# Designing a minibinder against H-NS

A phenylalanine in a loop is the only aromatic residue at this site, which otherwise lies mostly on helices. The target is the histone-like nucleoid-structuring protein H-NS of Pandoraea anhela, possibly just one domain of it, and the binder is a 73-residue miniprotein. All structures and binding outcomes here come from computation, not from experiment.

Target sequence: MDTYKDLIEKKFELDKAIESARREEIQQAIAKILVVMDELKIEPEDLGFRRAGGGKSRVQYRDPDSGKTWCGIGRTPKWIKGKPREQFRVR

Starting binder: SPGDTGAQRRMKRMLRRIIRFLRRFKRDAEKVEARLVAQAKSKRGVARIRSLAKELFDAPDTLIRIAKIDLAQ

In silico complex, binder last:
Amino acid sequence: MDTYKDLIEKKFELDKAIESARREEIQQAIAKILVVMDELKIEPEDLGFRRAGGGKSRVQYRDPDSGKTWCGIGRTPKWIKGKPREQFRVR
Amino acid sequence: SPGDTGAQRRMKRMLRRIIRFLRRFKRDAEKVEARLVAQAKSKRGVARIRSLAKELFDAPDTLIRIAKIDLAQ
């Protein structure tokens, strides 16, 4: 027969295990979402998240020769095509 | 809800917002899946896209289930 003290200790350990399991399940779900989004090349904007211009700097590219710019969305401009994009990144 | 503290009401509002967000996330992900399937050039490509999309949908469902358990507390 469990004493009052035994039951309180068991409750404490169970509560701790429940919180640990909850955290683990949440972390695994988030990690899975991020991995699949990366594999499918899904950006947050593709899923209806707020556009970067509303709270964060937009990724933008600039041709230093012509001064033309590109926001990174849509058809790739000819001045970037075939070259690493990072050499044109603004900032 | 009667009987809830102010902190409990704030937590429950946050959980309901999270559930609405995750449901919207699933709907938007379905649109992305449909677009990728339409662009796929092979039956194997379609199968891969659908498998990855299923993993993507299962994760929000897990989070919604956890949030509903927390709401019931």
């Amino acid at each position: 027969m469990d004493t009052y003290k035994d039951l309180i200790e068991k409750k404490f350990e169970l509560d701790k295990a429940i919180e640990s399991a909850r955290r683990e399940e949440i972390q695994q779900a988030i990690a899975k979402i991020l991995v699949v989004m990366d594999e499918l090349k899904i950006e947050p904007e593709d899923l209806g998240f707020r556009r970067a211009g509303g709270g964060k700097s937009r990724v933008q590219y600039r041709d230093p020769d012509s001064g033309k710019t590109w926001c990174g969305i849509g058809r790739t401009p000819k001045w970037i095509k075939g070259k690493p994009r990072e050499q044109f990144r603004v900032r | 809800s009667p009987g809830d503290t102010g902190a409990q009401r704030r937590m429950k509002r946050m959980l309901r917002r999270i559930i609405r967000f995750l449901r919207r996330f699933k709907r938007d992900a379905e649109k992305v899946e449909a677009r990728l399937v339409a662009q796929a050039k092979s039956k194997r490509g379609v199968a891969r896209i659908r498998s990855l999309a299923k993993e993507l949908f299962d994760a929000p469902d897990t989070l919604i289930r956890i949030a509903k358990i927390d709401l019931a507390q």

The starting design cannot be placed on the target with confidence. Each variant is made from the best design so far and compared with it.

## The binder's first helix

What happens when the binder's phenylalanine 21 is changed to leucine?

Result: The variant scores about level with the start and is set aside. This first-helix position stays hydrophobic but loses its ring. Neither design docks reliably, so there are no contacts to compare.

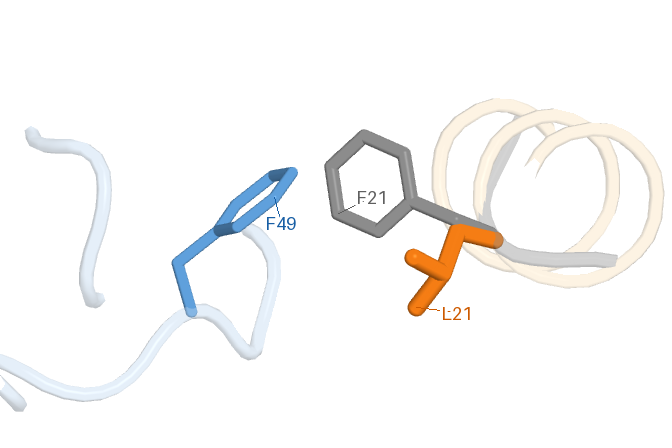
Phenylalanine 21 to leucine near the target's Phe49, with the old side chain gray, the new one orange and target residues blue. Each close-up shows one of several predicted models, with close polar atoms joined by dashes; the text goes by what most predictions agree on, which may be fewer bonds.

How does arginine 35 to tyrosine fare, further along the same helix?

Result: It is predicted to bind worse, and Arg35 stays. A flexible positive side chain gives way to a neutral ring, but with both placements uncertain, no contact accounts for the decline.

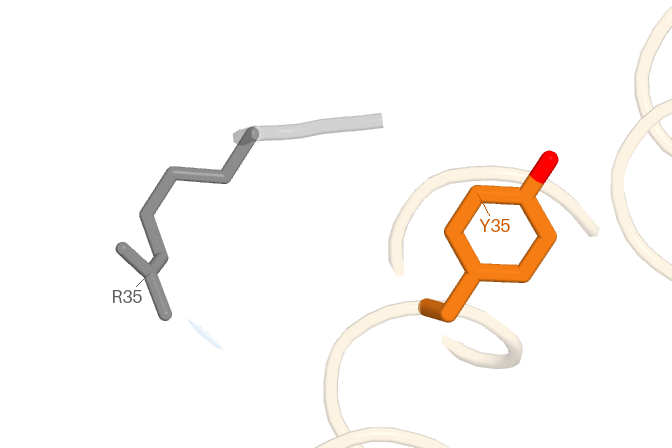
Arginine 35 to tyrosine, with the old binder laid onto the new pose and no target residue close enough to draw.

What about the neighbouring replacement, leucine 36 to lysine?

Result: The modelled interface improves, making this the best design so far. The binder now takes a definite position, with Lys36 hydrogen-bonding to the backbone of the target's Leu40. A leucine side chain cannot donate that bond, so lysine may help by anchoring the binder at the end of a target helix.

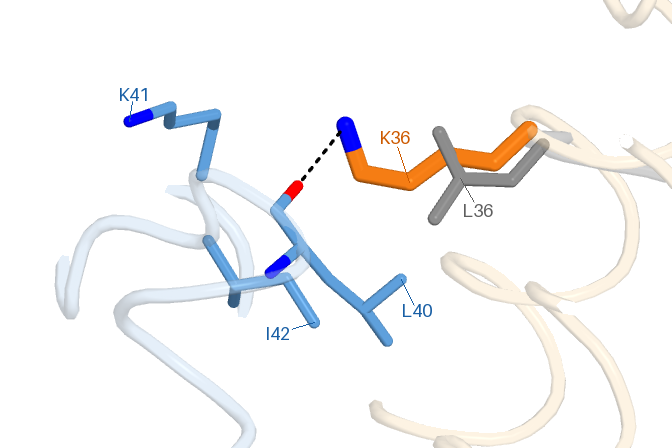
Leucine 36 to lysine beside the target's Leu40, Lys41 and Ile42.

## The two helices along the target's hydrophobic face

What follows from phenylalanine 25 to alanine, leucine 52 to phenylalanine and glutamate 55 to lysine together?

Result: The variant scores far below the best design so far and is dropped. Phe25, on the binder's first helix, lay against the target's Ile33 and Leu47. On the second helix, Leu52 met Val36 and Leu40, and Glu55 touched Val36. Reliable docking is now lost. Removing a ring, adding bulk or reversing a charge could each be responsible.

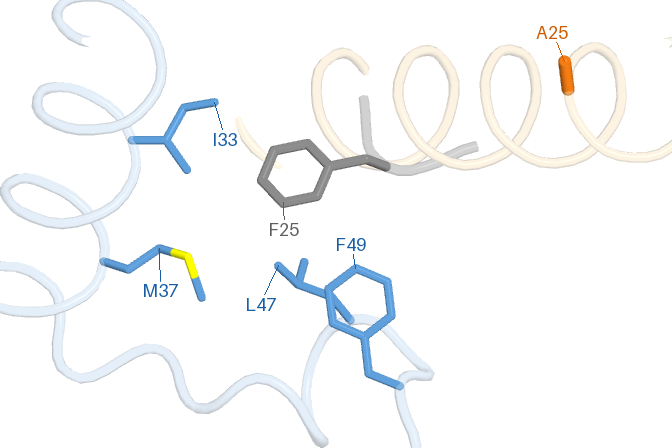
Phenylalanine 25 to alanine, laid onto the earlier pose near the target's Ile33, Met37, Leu47 and Phe49.

How does the binder respond to valine 32 to alanine, glutamate 55 to alanine and leucine 56 to glutamate?

Result: Predicted binding is far worse, and the variant is discarded. The binder's Val32 rested on the target's Ile42 and Asp46, Glu55 on Val36, and Leu56 on Ile33 and Val36. No dependable placement survives. Burying a carboxylate among hydrophobic groups is usually costly, which makes Glu56 a suspect, though the two alanines also remove contact surface.

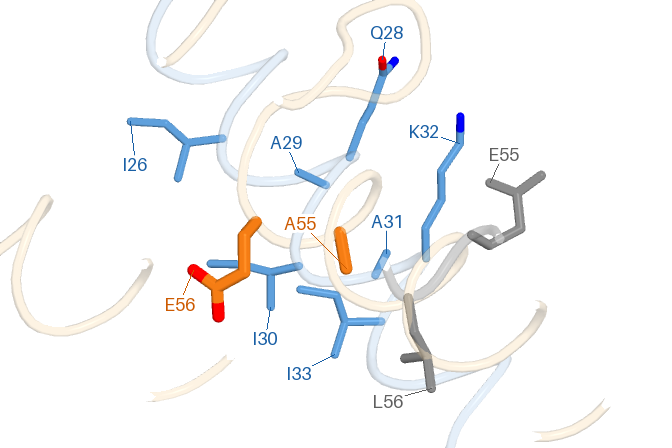
Leucine 56 to glutamate and glutamate 55 to alanine, laid onto the earlier pose near the target's Ala29, Lys32 and Ile33.

What is the effect of phenylalanine 25 to isoleucine, lysine 36 to asparagine and leucine 63 to phenylalanine?

Result: The modelled interface deteriorates sharply, so none is kept. Before, Phe25 covered the target's Ile33 and Leu47, Lys36 bonded to the Leu40 backbone, and the second helix's Leu63 fitted against Ile26 and Ala29. Now the binder's position is uncertain. Asparagine may be too short to reach that backbone, but the two changes in hydrophobic shape could matter as much.

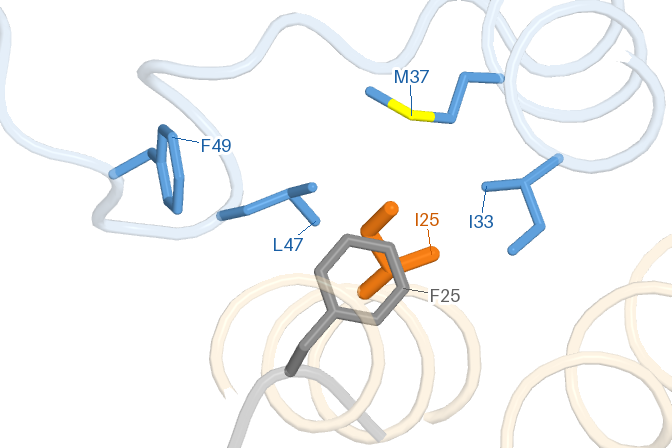
Phenylalanine 25 to isoleucine near the target's Ile33, Met37, Leu47 and Phe49.

Where does isoleucine 66 to glutamate lead on its own?

Result: It scores far below the best design so far, and Ile66 stays. This second-helix residue sat against the target's Glu25 and Ile26, and without it the binder finds no settled position. Glutamate probably covers Ile26 poorly while bringing a negative charge close to another.

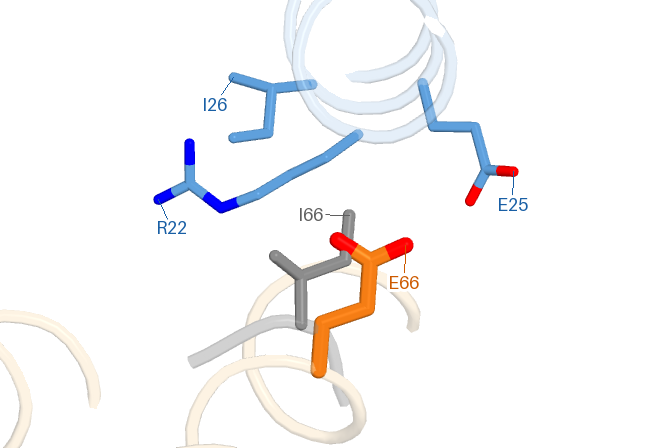
Isoleucine 66 to glutamate, laid onto the earlier pose beside the target's Arg22, Glu25 and Ile26.

And glutamate 55 to glutamine, also alone?

Result: The variant is predicted to bind far worse and is left behind. Glu55 touched the target's Val36, whereas the glutamine version has no trustworthy placement. The two side chains are nearly the same size, and that contact does not explain so large a loss.

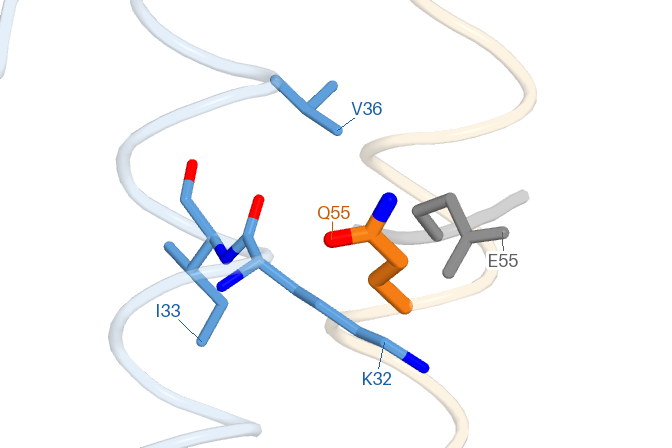
Glutamate 55 to glutamine, laid onto the earlier pose near the target's Lys32, Ile33 and Val36.

What comes of phenylalanine 25 to tryptophan, alanine 29 to leucine and isoleucine 49 to glutamine?

Result: This combination scores far below the best design so far and is not retained. The binder's Phe25 met the target's Ile33 and Leu47, its Ala29 grazed Leu47, and its Ile49, on the second helix, lay on Leu40. The binder no longer docks convincingly. Two larger side chains may crowd Leu47, or polar glutamine may suit Leu40 poorly.

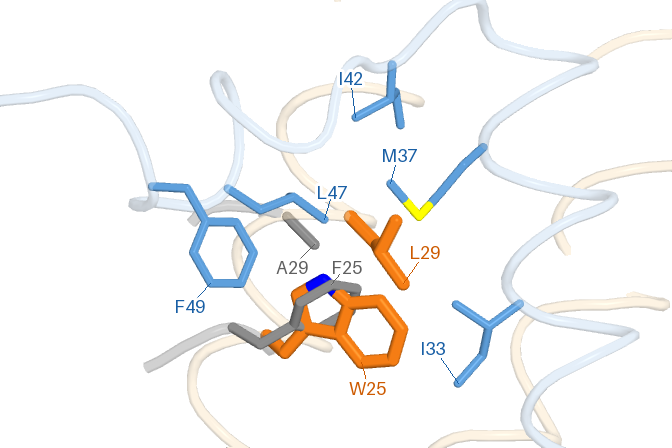
Phenylalanine 25 to tryptophan and alanine 29 to leucine near the target's Ile33, Leu47 and Phe49.

How do glutamate 55 to phenylalanine, leucine 56 to tyrosine and leucine 63 to isoleucine perform?

Result: The modelled interface deteriorates, and the variant is set aside. The original residues lined the target's helix, with Glu55 on Val36, Leu56 on Ile33 and Val36, and Leu63 on Ile26 and Ala29. The placement now becomes doubtful. Adjacent rings may be hard to accommodate, and isoleucine branches differently from leucine, but these effects cannot be separated.

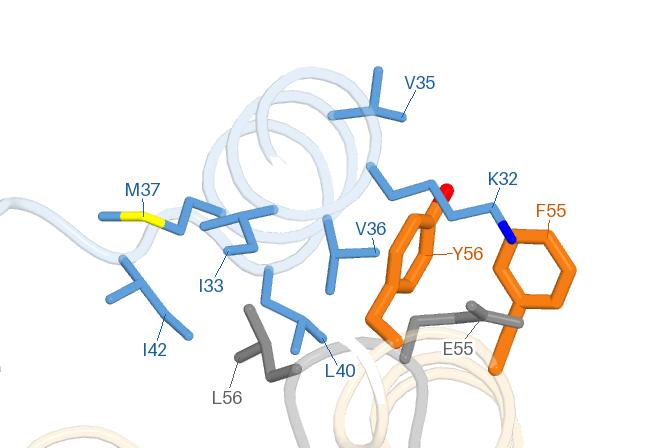
Leucine 56 to tyrosine and glutamate 55 to phenylalanine, laid onto the earlier pose near the target's Lys32, Ile33 and Val36.

What do phenylalanine 21 to methionine, leucine 56 to methionine and proline 60 to leucine produce?

Result: The variant is predicted to bind far better and becomes the best design so far. Met21 gives up the contact Phe21 had with the target's Phe49. Met56 keeps Ile33 and Val36, and Leu60, like the proline, touches Ile33. Elsewhere, the binder's Glu55 moves from Val36 to Lys32, Ala59 also reaches Lys32, and Thr62 leaves the target's Ala29. Removing proline may steady the second helix, and flexible methionine may fit more easily, though no single replacement can be credited.

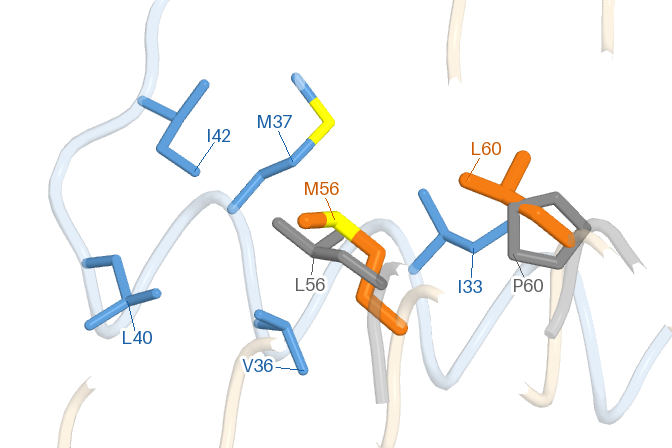
Leucine 56 to methionine and proline 60 to leucine near the target's Ile33, Val36 and Met37.

## The rim of the interface

What changes with aspartate 70 to glutamate, near the end of the second helix?

Result: Predicted binding is about the same, so Asp70 remains. Both acids form a salt bridge with the target's Arg22. The longer glutamate also lies against that arginine, as Ile66 now does, without evident benefit.

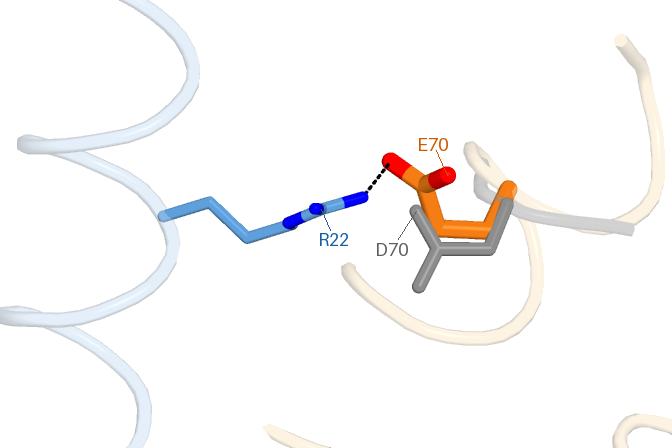
Aspartate 70 to glutamate beside the target's Arg22.

How does lysine 36 to arginine compare?

Result: It scores level with the best design so far, and Lys36 stays. Arginine keeps the hydrogen bond to the target's Leu40 backbone, adds one to the Lys41 backbone and forms a salt bridge with Asp46. The binder's Met56 also reaches Ile42. More contacts need not mean a better prediction, and either long donor seems sufficient.

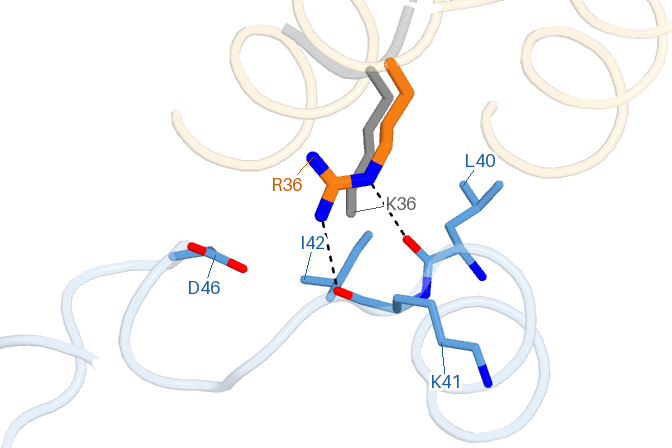
Lysine 36 to arginine among the target's Leu40, Lys41, Ile42 and Asp46.

What does glutamate 55 to methionine do at this stage?

Result: The modelled interface is neither better nor worse, and Glu55 is retained. Glutamate lay along the target's Lys32 and formed a salt bridge with it. Methionine trades the bridge for contact with Val36 while still touching Lys32, and Ala59 loses its contact with that lysine. A negative charge therefore appears dispensable here, although glutamine did badly in the earlier design.

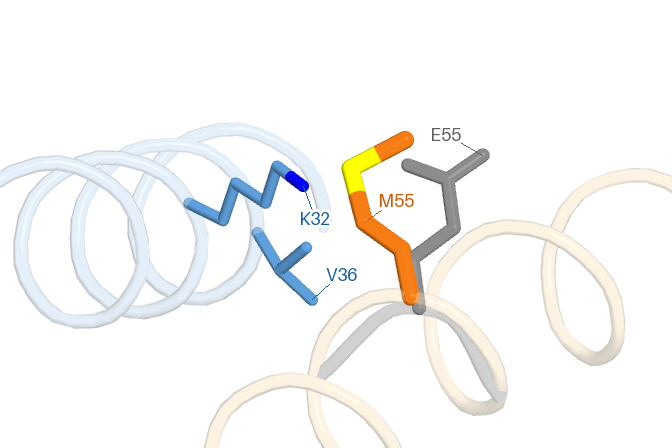
Glutamate 55 to methionine beside the target's Lys32 and Val36.

## The first helix and the amino terminus

What is the outcome of phenylalanine 25 to methionine, aspartate 28 to glycine and glutamine 39 to arginine?

Result: The variant scores above the best design so far and takes its place. Met25 keeps the target's Leu47 and Phe49 but releases Ile33. Asp28 lay on Leu47, whereas Gly28 only brushes Asp46 and Leu47. Position 39 makes no lasting contact before or after. Meanwhile, Met56 gains Met37 and Leu47. Removing an acid near Asp46, or making room for Met56, might explain the gain, but neither was tested alone.

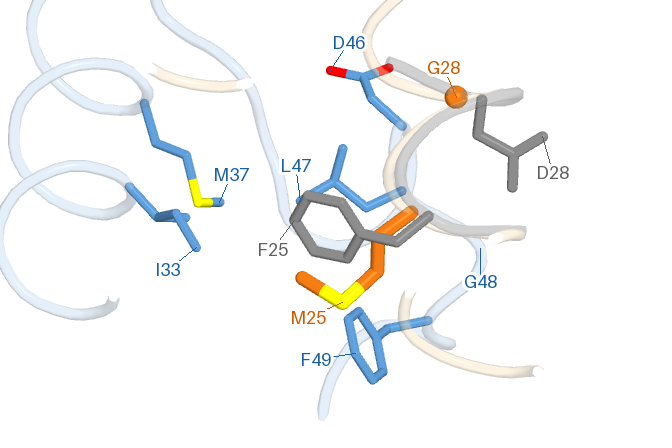
Phenylalanine 25 to methionine and aspartate 28 to glycine near the target's Asp46, Leu47 and Phe49.

What about aspartate 4 to leucine, in the binder's opening loop?

Result: It is predicted to bind about as well and is not adopted. Neither side chain stays in touch with the target, which probably explains the lack of effect.

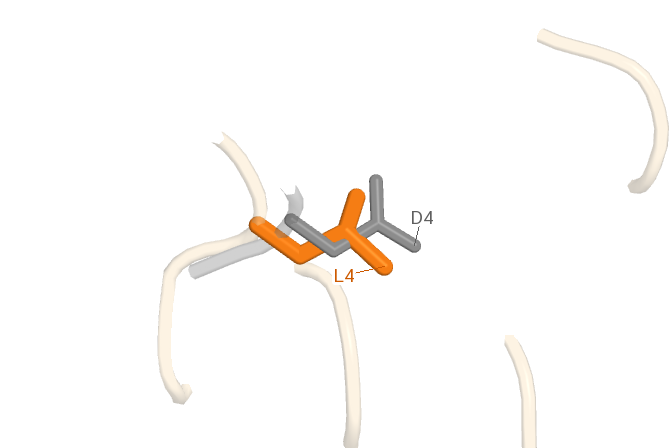
Aspartate 4 to leucine, with no target residue close enough to draw.

## The whole interface

The best design overall carries Met21, Met25, Gly28, Lys36, Arg39, Met56 and Leu60. It is predicted to bind far better than the start, with a confidently modelled interface.

Final binder: SPGDTGAQRRMKRMLRRIIRMLRRMKRGAEKVEARKVARAKSKRGVARIRSLAKEMFDALDTLIRIAKIDLAQ

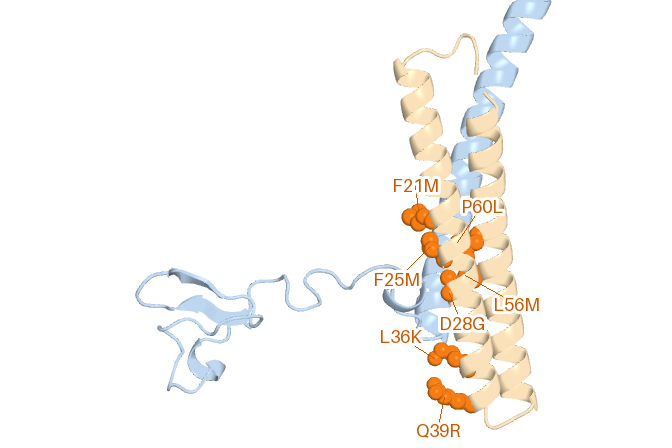
The final complex, with the target pale blue, the binder pale orange and side chains that differ from the start as orange spheres.

The predictions favor a continuous, nonaromatic hydrophobic surface on the binder. Met21 and Met25 meet the target's Phe49, with Met25 also on Leu47, and Val32 covers Ile42. Leu52, Met56, Ala59 and Leu60 cover the patch around the target's Ile33, Val36, Met37 and Leu40, while Leu63 and Ile66 extend it to Ile26.

At the rim, they favor lysine or arginine at binder position 36 for the target's Leu40 backbone, and either acid at 70 for Arg22. Position 55 accepts glutamate or methionine beside Lys32. The binder's Arg35 and Arg48 pair with the target's Asp46 and Glu39, though Arg48 was never varied.

The clearest replacements to avoid, each predicted to hurt on its own in the design where it was tried, are glutamate at 66, glutamine at 55 and tyrosine at 35. Charge at 56, new rings along the second helix and tryptophan at 25 also call for caution, but that evidence comes only from combined replacements.